Redesigning a minibinder against adenosylcobinamide kinase

The target is adenosylcobinamide kinase from Eubacteriales, possibly one domain of the protein: MGRLTLVTGGARSGKSTFAEKLVASFGDNICYIATSIPFDEGMIDRIKKHKEQRPSDWDTLEAYEDIHLHIAKRTGNYDAYILDCITLLVTNLMFKDMPDYDTLDFDGIEGIERMIAEQIDLMVQAMRLADDNVVLVTNEVGLGIVPENKIARVYRDIAGRVNQQLGNLCDDVYLVVCGQAMHIKKGEVIG

The starting binder is a 65-residue miniprotein: SAYKDDVEEAQRLIDDPSVSPANKKKAKMAKQLFLILRELVEQAPEKEGELAEIAYAYVDYVENN

A model of the two together, with the target as the first chain:
Amino acid sequence: MGRLTLVTGGARSGKSTFAEKLVASFGDNICYIATSIPFDEGMIDRIKKHKEQRPSDWDTLEAYEDIHLHIAKRTGNYDAYILDCITLLVTNLMFKDMPDYDTLDFDGIEGIERMIAEQIDLMVQAMRLADDNVVLVTNEVGLGIVPENKIARVYRDIAGRVNQQLGNLCDDVYLVVCGQAMHIKKGEVIG
Amino acid sequence: SAYKDDVEEAQRLIDDPSVSPANKKKAKMAKQLFLILRELVEQAPEKEGELAEIAYAYVDYVENN
Repeated sequence: MGRLTLVTGGARSGKSTFAEKLVASFGDNICYIATSIPFDEGMIDRIKKHKEQRPSDWDTLEAYEDIHLHIAKRTGNYDAYILDCITLLVTNLMFKDMPDYDTLDFDGIEGIERMIAEQIDLMVQAMRLADDNVVLVTNEVGLGIVPENKIARVYRDIAGRVNQQLGNLCDDVYLVVCGQAMHIKKGEVIG
Repeated sequence: SAYKDDVEEAQRLIDDPSVSPANKKKAKMAKQLFLILRELVEQAPEKEGELAEIAYAYVDYVENN
């Protein structure tokens, strides 16, 4: 199975720069997983024309849900994948059916979080079955002031629990602070 | 205070009776993204721009369609 790495850090930590260097170290054939917000086709076209943010040599997979199916179709095609970032994926999944969080009750929010956790589990299972390396970038969400609005609190709580889930599932976890990567979980290397 | 004017603009579109129900959904999405952006300005400023472009695209679409 390929090697799964989680990279986390705060604002302006250098986590994306570190993650991009790490994923590029696995080879030249890299796939970037872009976690788009769910749009109709007219809006997707308008947004695509304005985005230019990553190394031009990398392939791009645009997905906001069922990433496990997209990975399965591409097994063996790449030296590594990079997903930047998990918190955008969480945002996409929170809005996939365009719920009104102002009116949603606790059971509705719990159901959304359960669906998100399942999507994360399925994604990791597919990555485990792939013979490729994967770098996942996330954001540290627990260190700031508690938000005053409901949707930001729901987002922060779900993203925090997804980060814990991924920290448990990945082989390696890096915390990036002041441009320096700290290897806080080290998985065993076979071979 | 970050994105306060943007949240208010999205709310005006939500409240506009001339905006179709489908476009009200897009305005609600923009409002909710701006509220998350207020949280992200501290956590992931390098991704703030990407999410902000998406939120503004929803507003622009509603205003022009």

The site draws on target helices carrying T87, L88, T91, N92 and F95, and I151, A152, Y155 and R156. Around them lie loops bearing A11, I37, F39, D84, M98, V141 and P147, with further helical residues such as M43 and H50. Every structure here, like every gain, loss or tie, is a computational estimate rather than a measurement.

Each round makes one or more swaps in the parent sequence, meaning the best design so far. Swapped positions always belong to the binder, and the residues they touch belong to the target.

1. K47R changes a lysine in the binder's third helix. The starting design has no reliable placement on the target, so the lysine has no known partners. The variant is predicted to perform on par with the parent sequence, which stays. It too lacks a convincing pose, so this says little about the position.

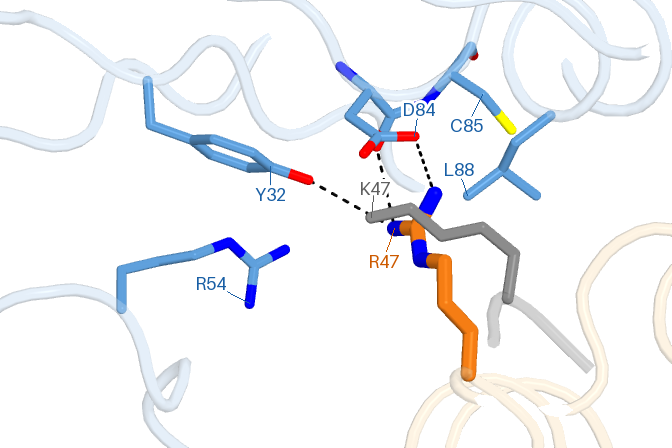
K47R near target Y32, D84 and L88, with the old side chain gray, the new one orange and target residues blue. Only one of the repeated predictions is pictured each time, with dashes for its possible hydrogen bonds; the text goes by what most predictions agree on, which may be fewer bonds.

2. E46Q+E50Y replaces two glutamates in helix 3, neither with an assignable contact. Predicted binding drops, and the pair is discarded. With the pose still uncertain, there is no structural explanation and no way to divide the blame.

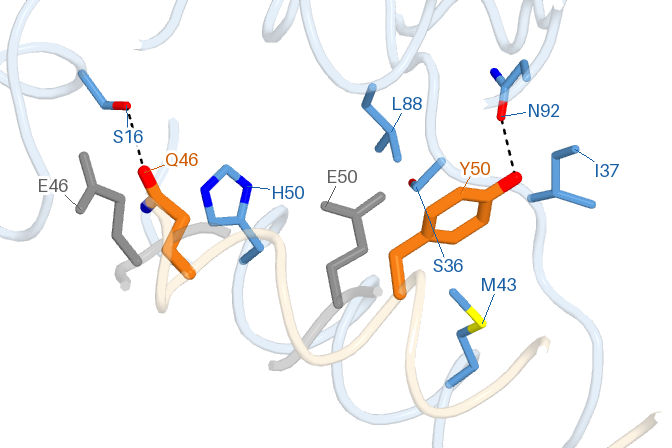
E46Q+E50Y with target residues including I37, H50 and L88.

3. E46M+I54L exchanges one of those glutamates for methionine and an isoleucine on the same helix for its isomer, again with no contacts to go on. The computed result is weaker binding. No dependable pose emerges, and neither swap is kept.

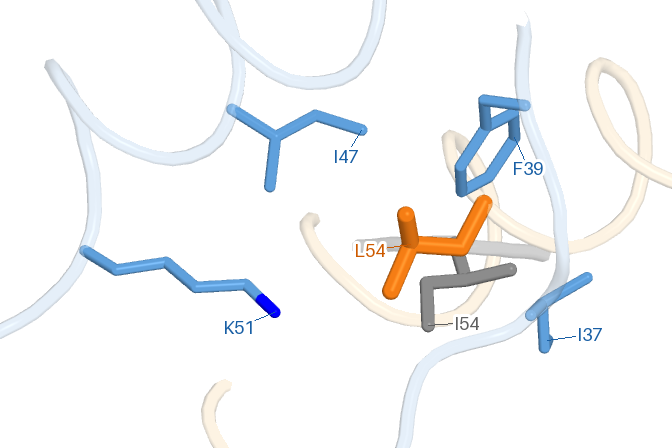
I54L with target I37, F39, I47 and K51.

4. E46K reverses the charge at that still unplaced glutamate. The variant is predicted to perform worse than the parent sequence, and its position on the target remains unresolved. Every variant lacking E46 has fallen back, which hints that the acid is useful, though only this round tests it alone.

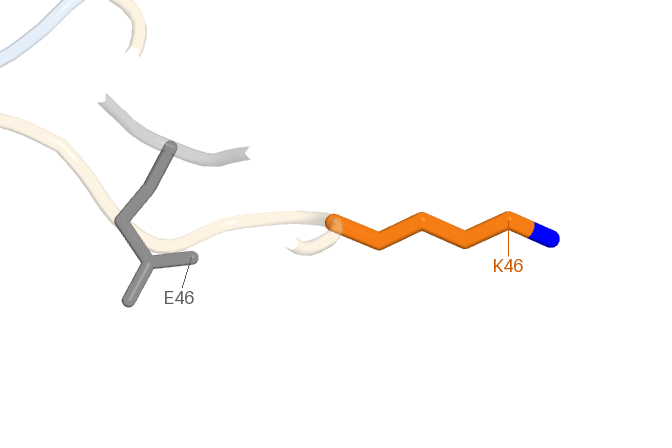
E46K, with no target residue close enough to draw.

5. E42Y puts an aromatic ring in place of a helix 2 glutamate with no established partner. Predicted binding rises sharply, and this becomes the parent sequence. There is now a credible pose, with helices 2 and 3 against the target. Yet Y42 only grazes target A11, so its contacts do not explain the gain. Shedding a negative charge, or stabilizing the end of the helix, may help the rest of the face settle.

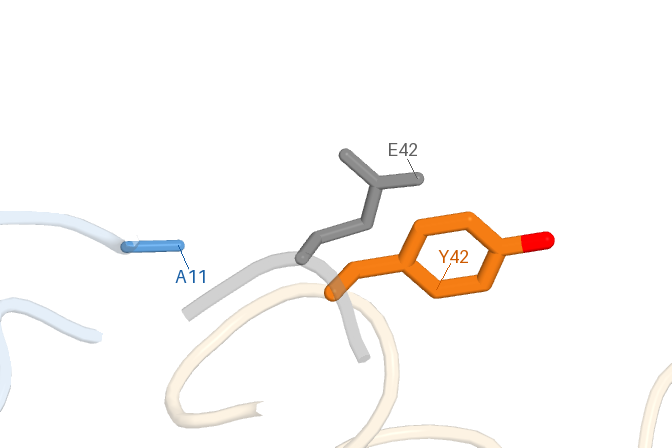
E42Y beside target A11.

6. Q32R alters a helix 2 glutamine that rests on target F95 and I151 and hydrogen-bonds to the backbone of P99 and Y101. What it produces in the model is far weaker binding, and it is set aside. The pose is no longer trustworthy. Arginine is longer and charged, and probably cannot reproduce the amide's fit in this arrangement.

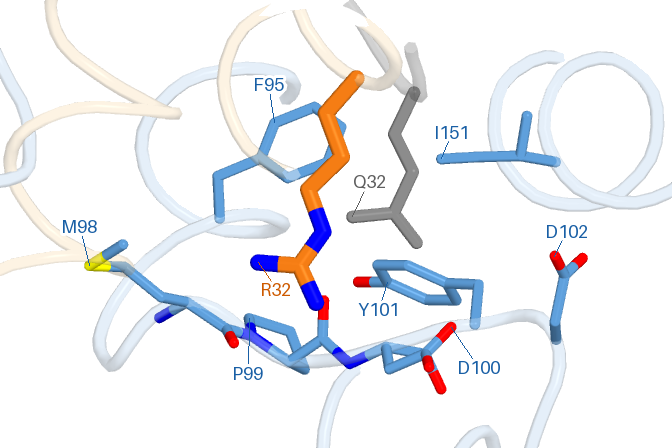
Q32R laid onto the earlier pose, with target F95, P99, Y101 and I151.

7. Q32M tries a nonpolar side chain at the same glutamine, with its packing and backbone hydrogen bonds. This variant is predicted to perform far worse than the parent sequence and also loses its defined placement. Methionine is similar in length but cannot donate hydrogen bonds, which suggests that this pose depends on the glutamine's polar anchoring.

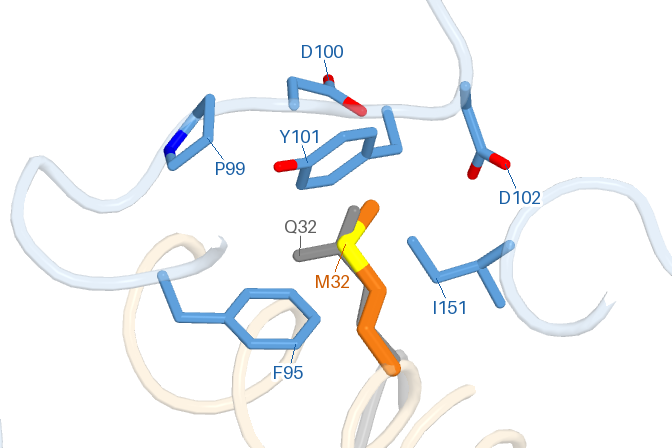
Q32M with target F95, P99, Y101 and I151.

8. K47Y replaces a lysine that now lies along target D84, C85 and L88, forming a salt bridge with D84 and hydrogen bonds to its backbone and to target Y32. Predicted binding stays level, so the lysine remains. Tyrosine keeps the packing, adds N139 and hydrogen-bonds to D84, while binder E50 gains a salt bridge with target R54. A positive charge seems dispensable here if other contacts compensate.

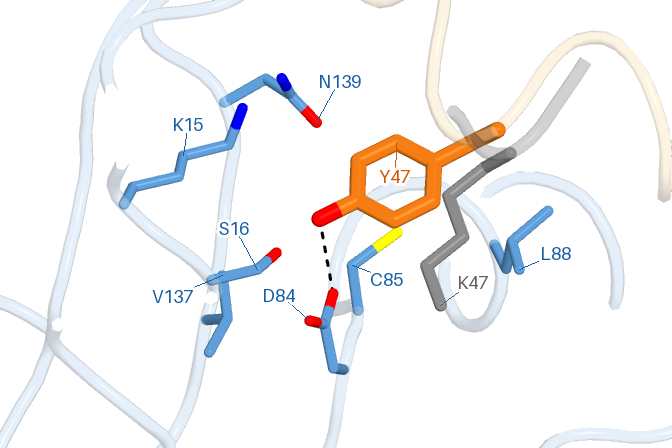
K47Y with target D84, C85, L88 and N139.

9. K31H changes a helix 2 lysine that forms a salt bridge with target D102. The modelled effect is weaker binding, and the swap is dropped. Histidine makes no lasting contact, and binder E39 moves from target P147 and A152 to Y155. Being shorter and mostly neutral, histidine is probably a poor partner for the aspartate.

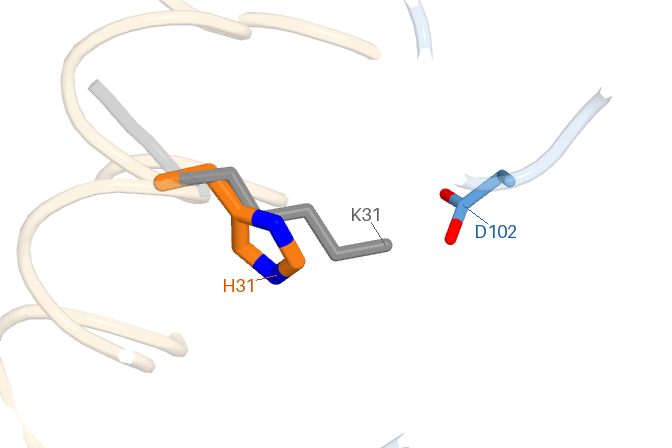
K31H with target D102.

10. M29K introduces a charge at a helix 2 methionine nestled against target F39, F95 and M98. The variant is predicted to perform far worse than the parent sequence, and no reliable pose survives. The likely cause is the cost of burying an amino group among nonpolar side chains.

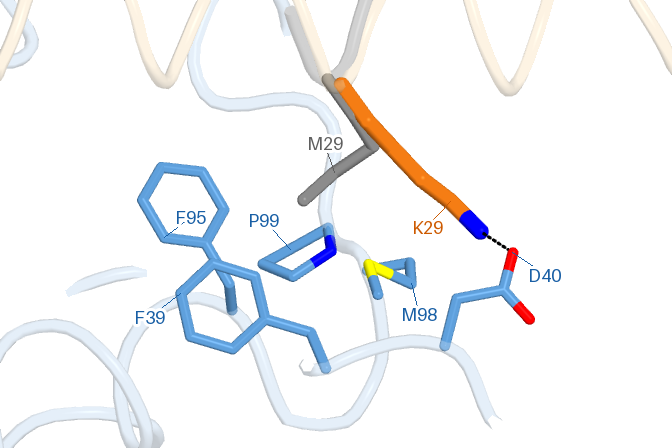
M29K with target F39, F95 and M98.

11. Q32R+Q43F changes both the glutamine at target F95, I151, P99 and Y101 and a second one, at the end of helix 2, which touches V141 and hydrogen-bonds through the backbone to N139. Predicted binding drops, and the parent sequence stands. The binder shifts: R32 lies on target Y64, F95 and M98 and hydrogen-bonds to N92, while F43 reaches P147, A152, Y155 and R156. Meanwhile binder K28 loses its salt bridge to target D100, and binder M29 leaves F95. The new contacts apparently do not repay the cost of moving.

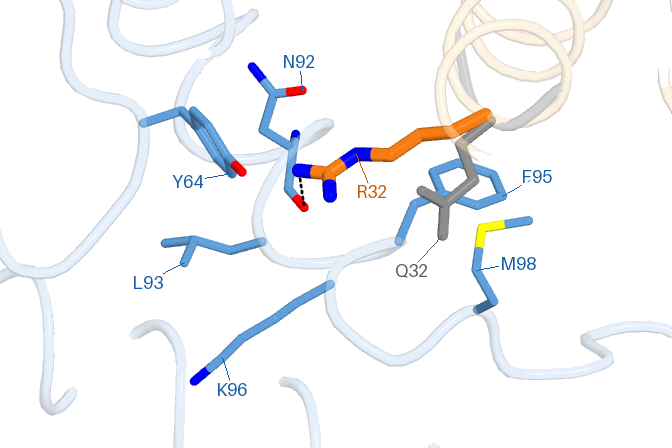
Q32R, with the old binder laid onto the new pose, near target Y64, N92, F95 and M98.

12. K47R returns, now with the lysine seated against target D84, C85 and L88. It gives far weaker computed binding and no dependable pose, so it is rejected. Since tyrosine was tolerated, neither charge nor size alone accounts for this; the broad guanidinium group may have the wrong geometry for the spot. The tie in round 1 probably reflected the absence of a settled interface to disrupt.

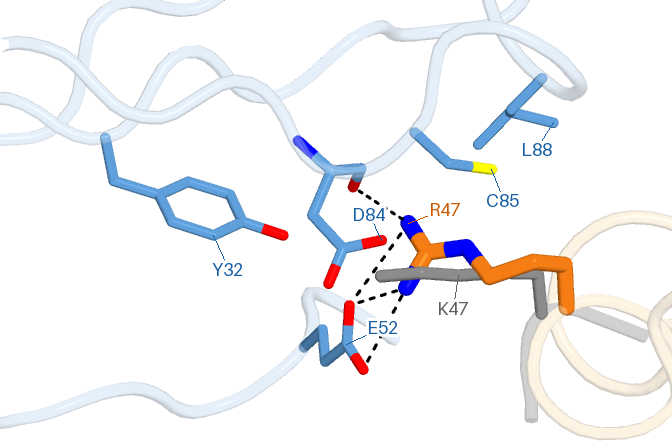
K47R with target Y32, D84, C85 and L88.

13. L51P replaces a helix 3 leucine that just brushes target T91. The variant is predicted to perform worse than the parent sequence and is not kept. Proline touches target L88, but binder K47 loses that contact and binder E53 loses its hydrogen bond to target H50. Proline lacks a backbone NH and plausibly distorts the helix that presents these residues.

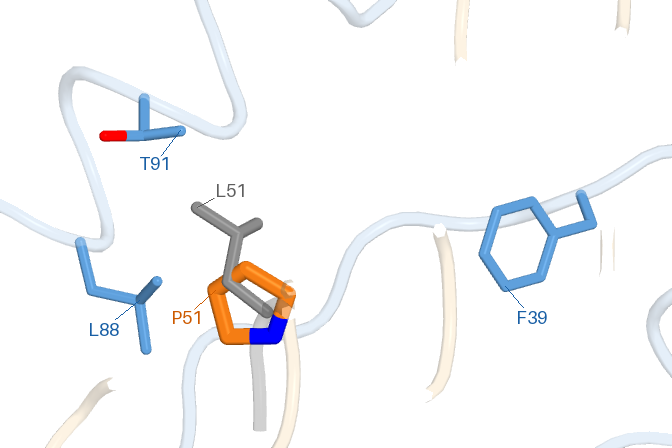
L51P with target F39, L88 and T91.

14. R38Y+Q43F changes a helix 2 arginine with no persistent target contact, together with the glutamine at target N139 and V141. Predicted binding stays about level, leaving the parent sequence unchanged. Y38 finds no partner either, and F43 touches only V141, without the hydrogen bond to N139. The ring seems to find little new surface in this pose.

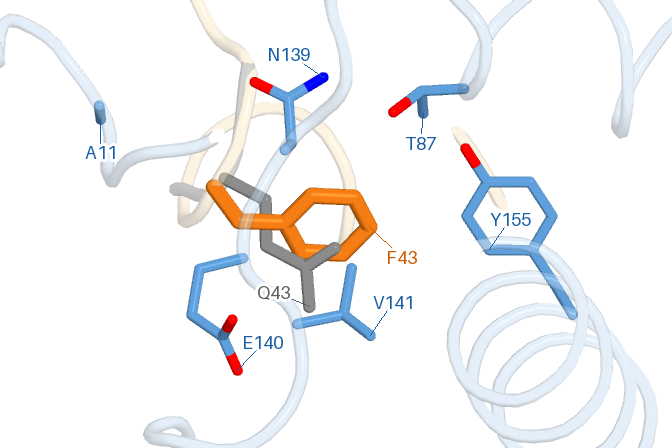
Q43F with target N139, V141 and Y155.

15. Y58L shrinks a helix 3 tyrosine that sits against target D40 and M43. The predicted result is weaker binding, so tyrosine stays. Leucine contacts target F39 and M43, but binder Q32 loses its hydrogen bonds to P99 and Y101. The smaller side chain may let the binder slip enough to loosen that anchor.

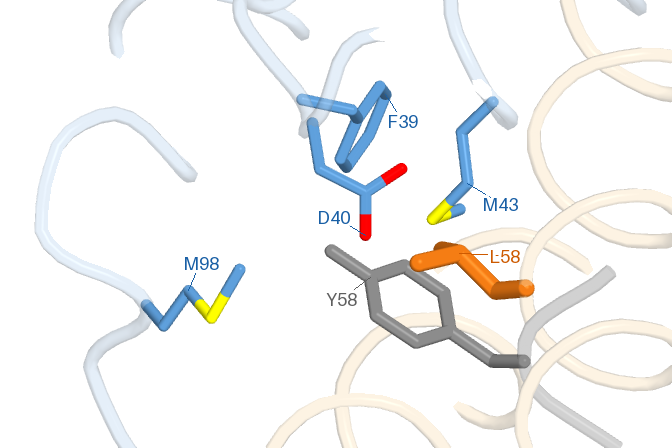
Y58L with target F39, D40 and M43.

16. Q32R+E39V pairs the arginine swap, at the glutamine anchored to target P99 and Y101, with replacement of a helix 2 glutamate lying on P147 and A152. The variant is predicted to perform better than the parent sequence and takes its place. The pose shifts, with R32 resting on target F95 and M98 and hydrogen-bonding to the N92 backbone. V39 meets target T91, I151 and Y155, and binder L35 and I36 gain F95 and T91. Comparison with round 6 shows that E39V makes the difference when R32 is present, probably because a small nonpolar group suits this patch better than a carboxylate. Valine is untested without the arginine.

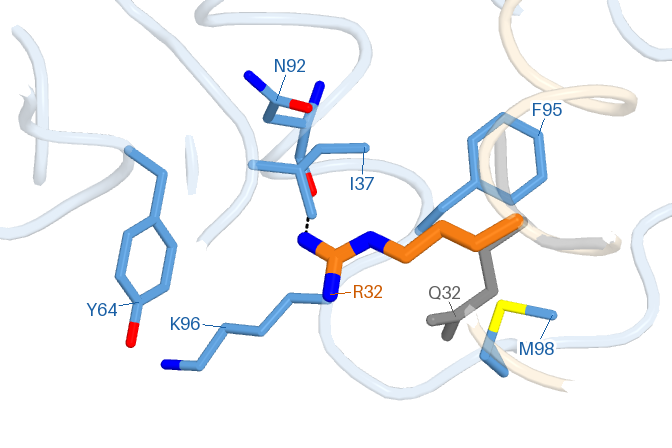
Q32R, with the old binder laid onto the new pose, near target N92, F95 and M98.

17. Q43F is now made alone, at a glutamine that touches target Y155 and retains its backbone hydrogen bond to N139. Predicted binding rises sharply, and the swap is kept. The ring settles among target V141, P147, A152, Y155 and R156, a largely nonpolar pocket that it probably fills better than an amide can. This variant differs from that of round 11 only by E39V, so the pocket seems to pay off once the nearby glutamate is gone.

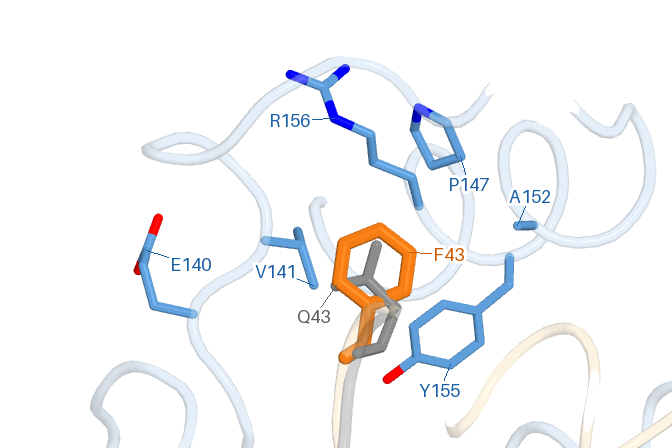
Q43F with target V141, P147, A152, Y155 and R156.

The best design overall is Q32R+E39V+E42Y+Q43F, which has a confidently modelled interface and far better predicted binding than the start: SAYKDDVEEAQRLIDDPSVSPANKKKAKMAKRLFLILRVLVYFAPEKEGELAEIAYAYVDYVENN

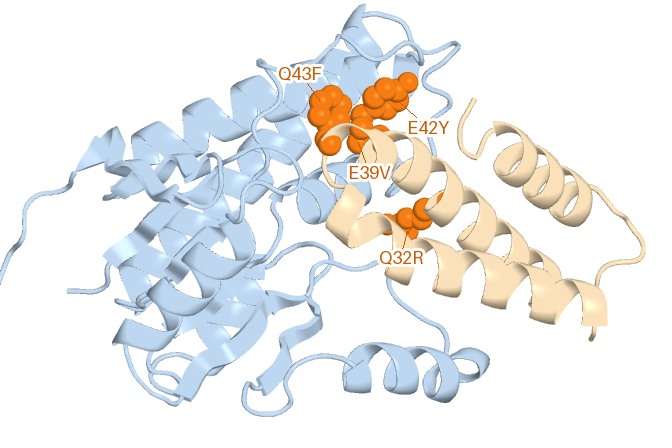
The final complex, with the target pale blue, the binder pale orange and the side chains that differ from the start as orange spheres.

The predictions favor a mostly nonpolar face on binder helix 2. That means an aromatic at 43 for the target's V141, P147, A152 and Y155 pocket, a tyrosine at 42 that ends up on P147 and A152, and a small hydrophobic residue at 39 against T91, I151 and Y155. Binder L35, I36 and L40 extend this face over target F95, T91 and L88. Position 32 depends on the pose: glutamine suits the earlier one, while arginine, bonded to the target's N92 backbone, is favored only alongside V39.

Helix 3 supplies the polar complement, with binder E46, K47 and E50 pairing with target K15, D84 and R54 respectively, and binder Y58 covering target M43. The predictions argue against a charge at binder position 29, histidine at 31, methionine at 32, arginine at 47, proline at 51, leucine at 58 and, more tentatively, removing the acid at 46. All of these were tested before the pose shifted, and as positions 32 and 43 show, a swap's predicted value can change with its neighbors.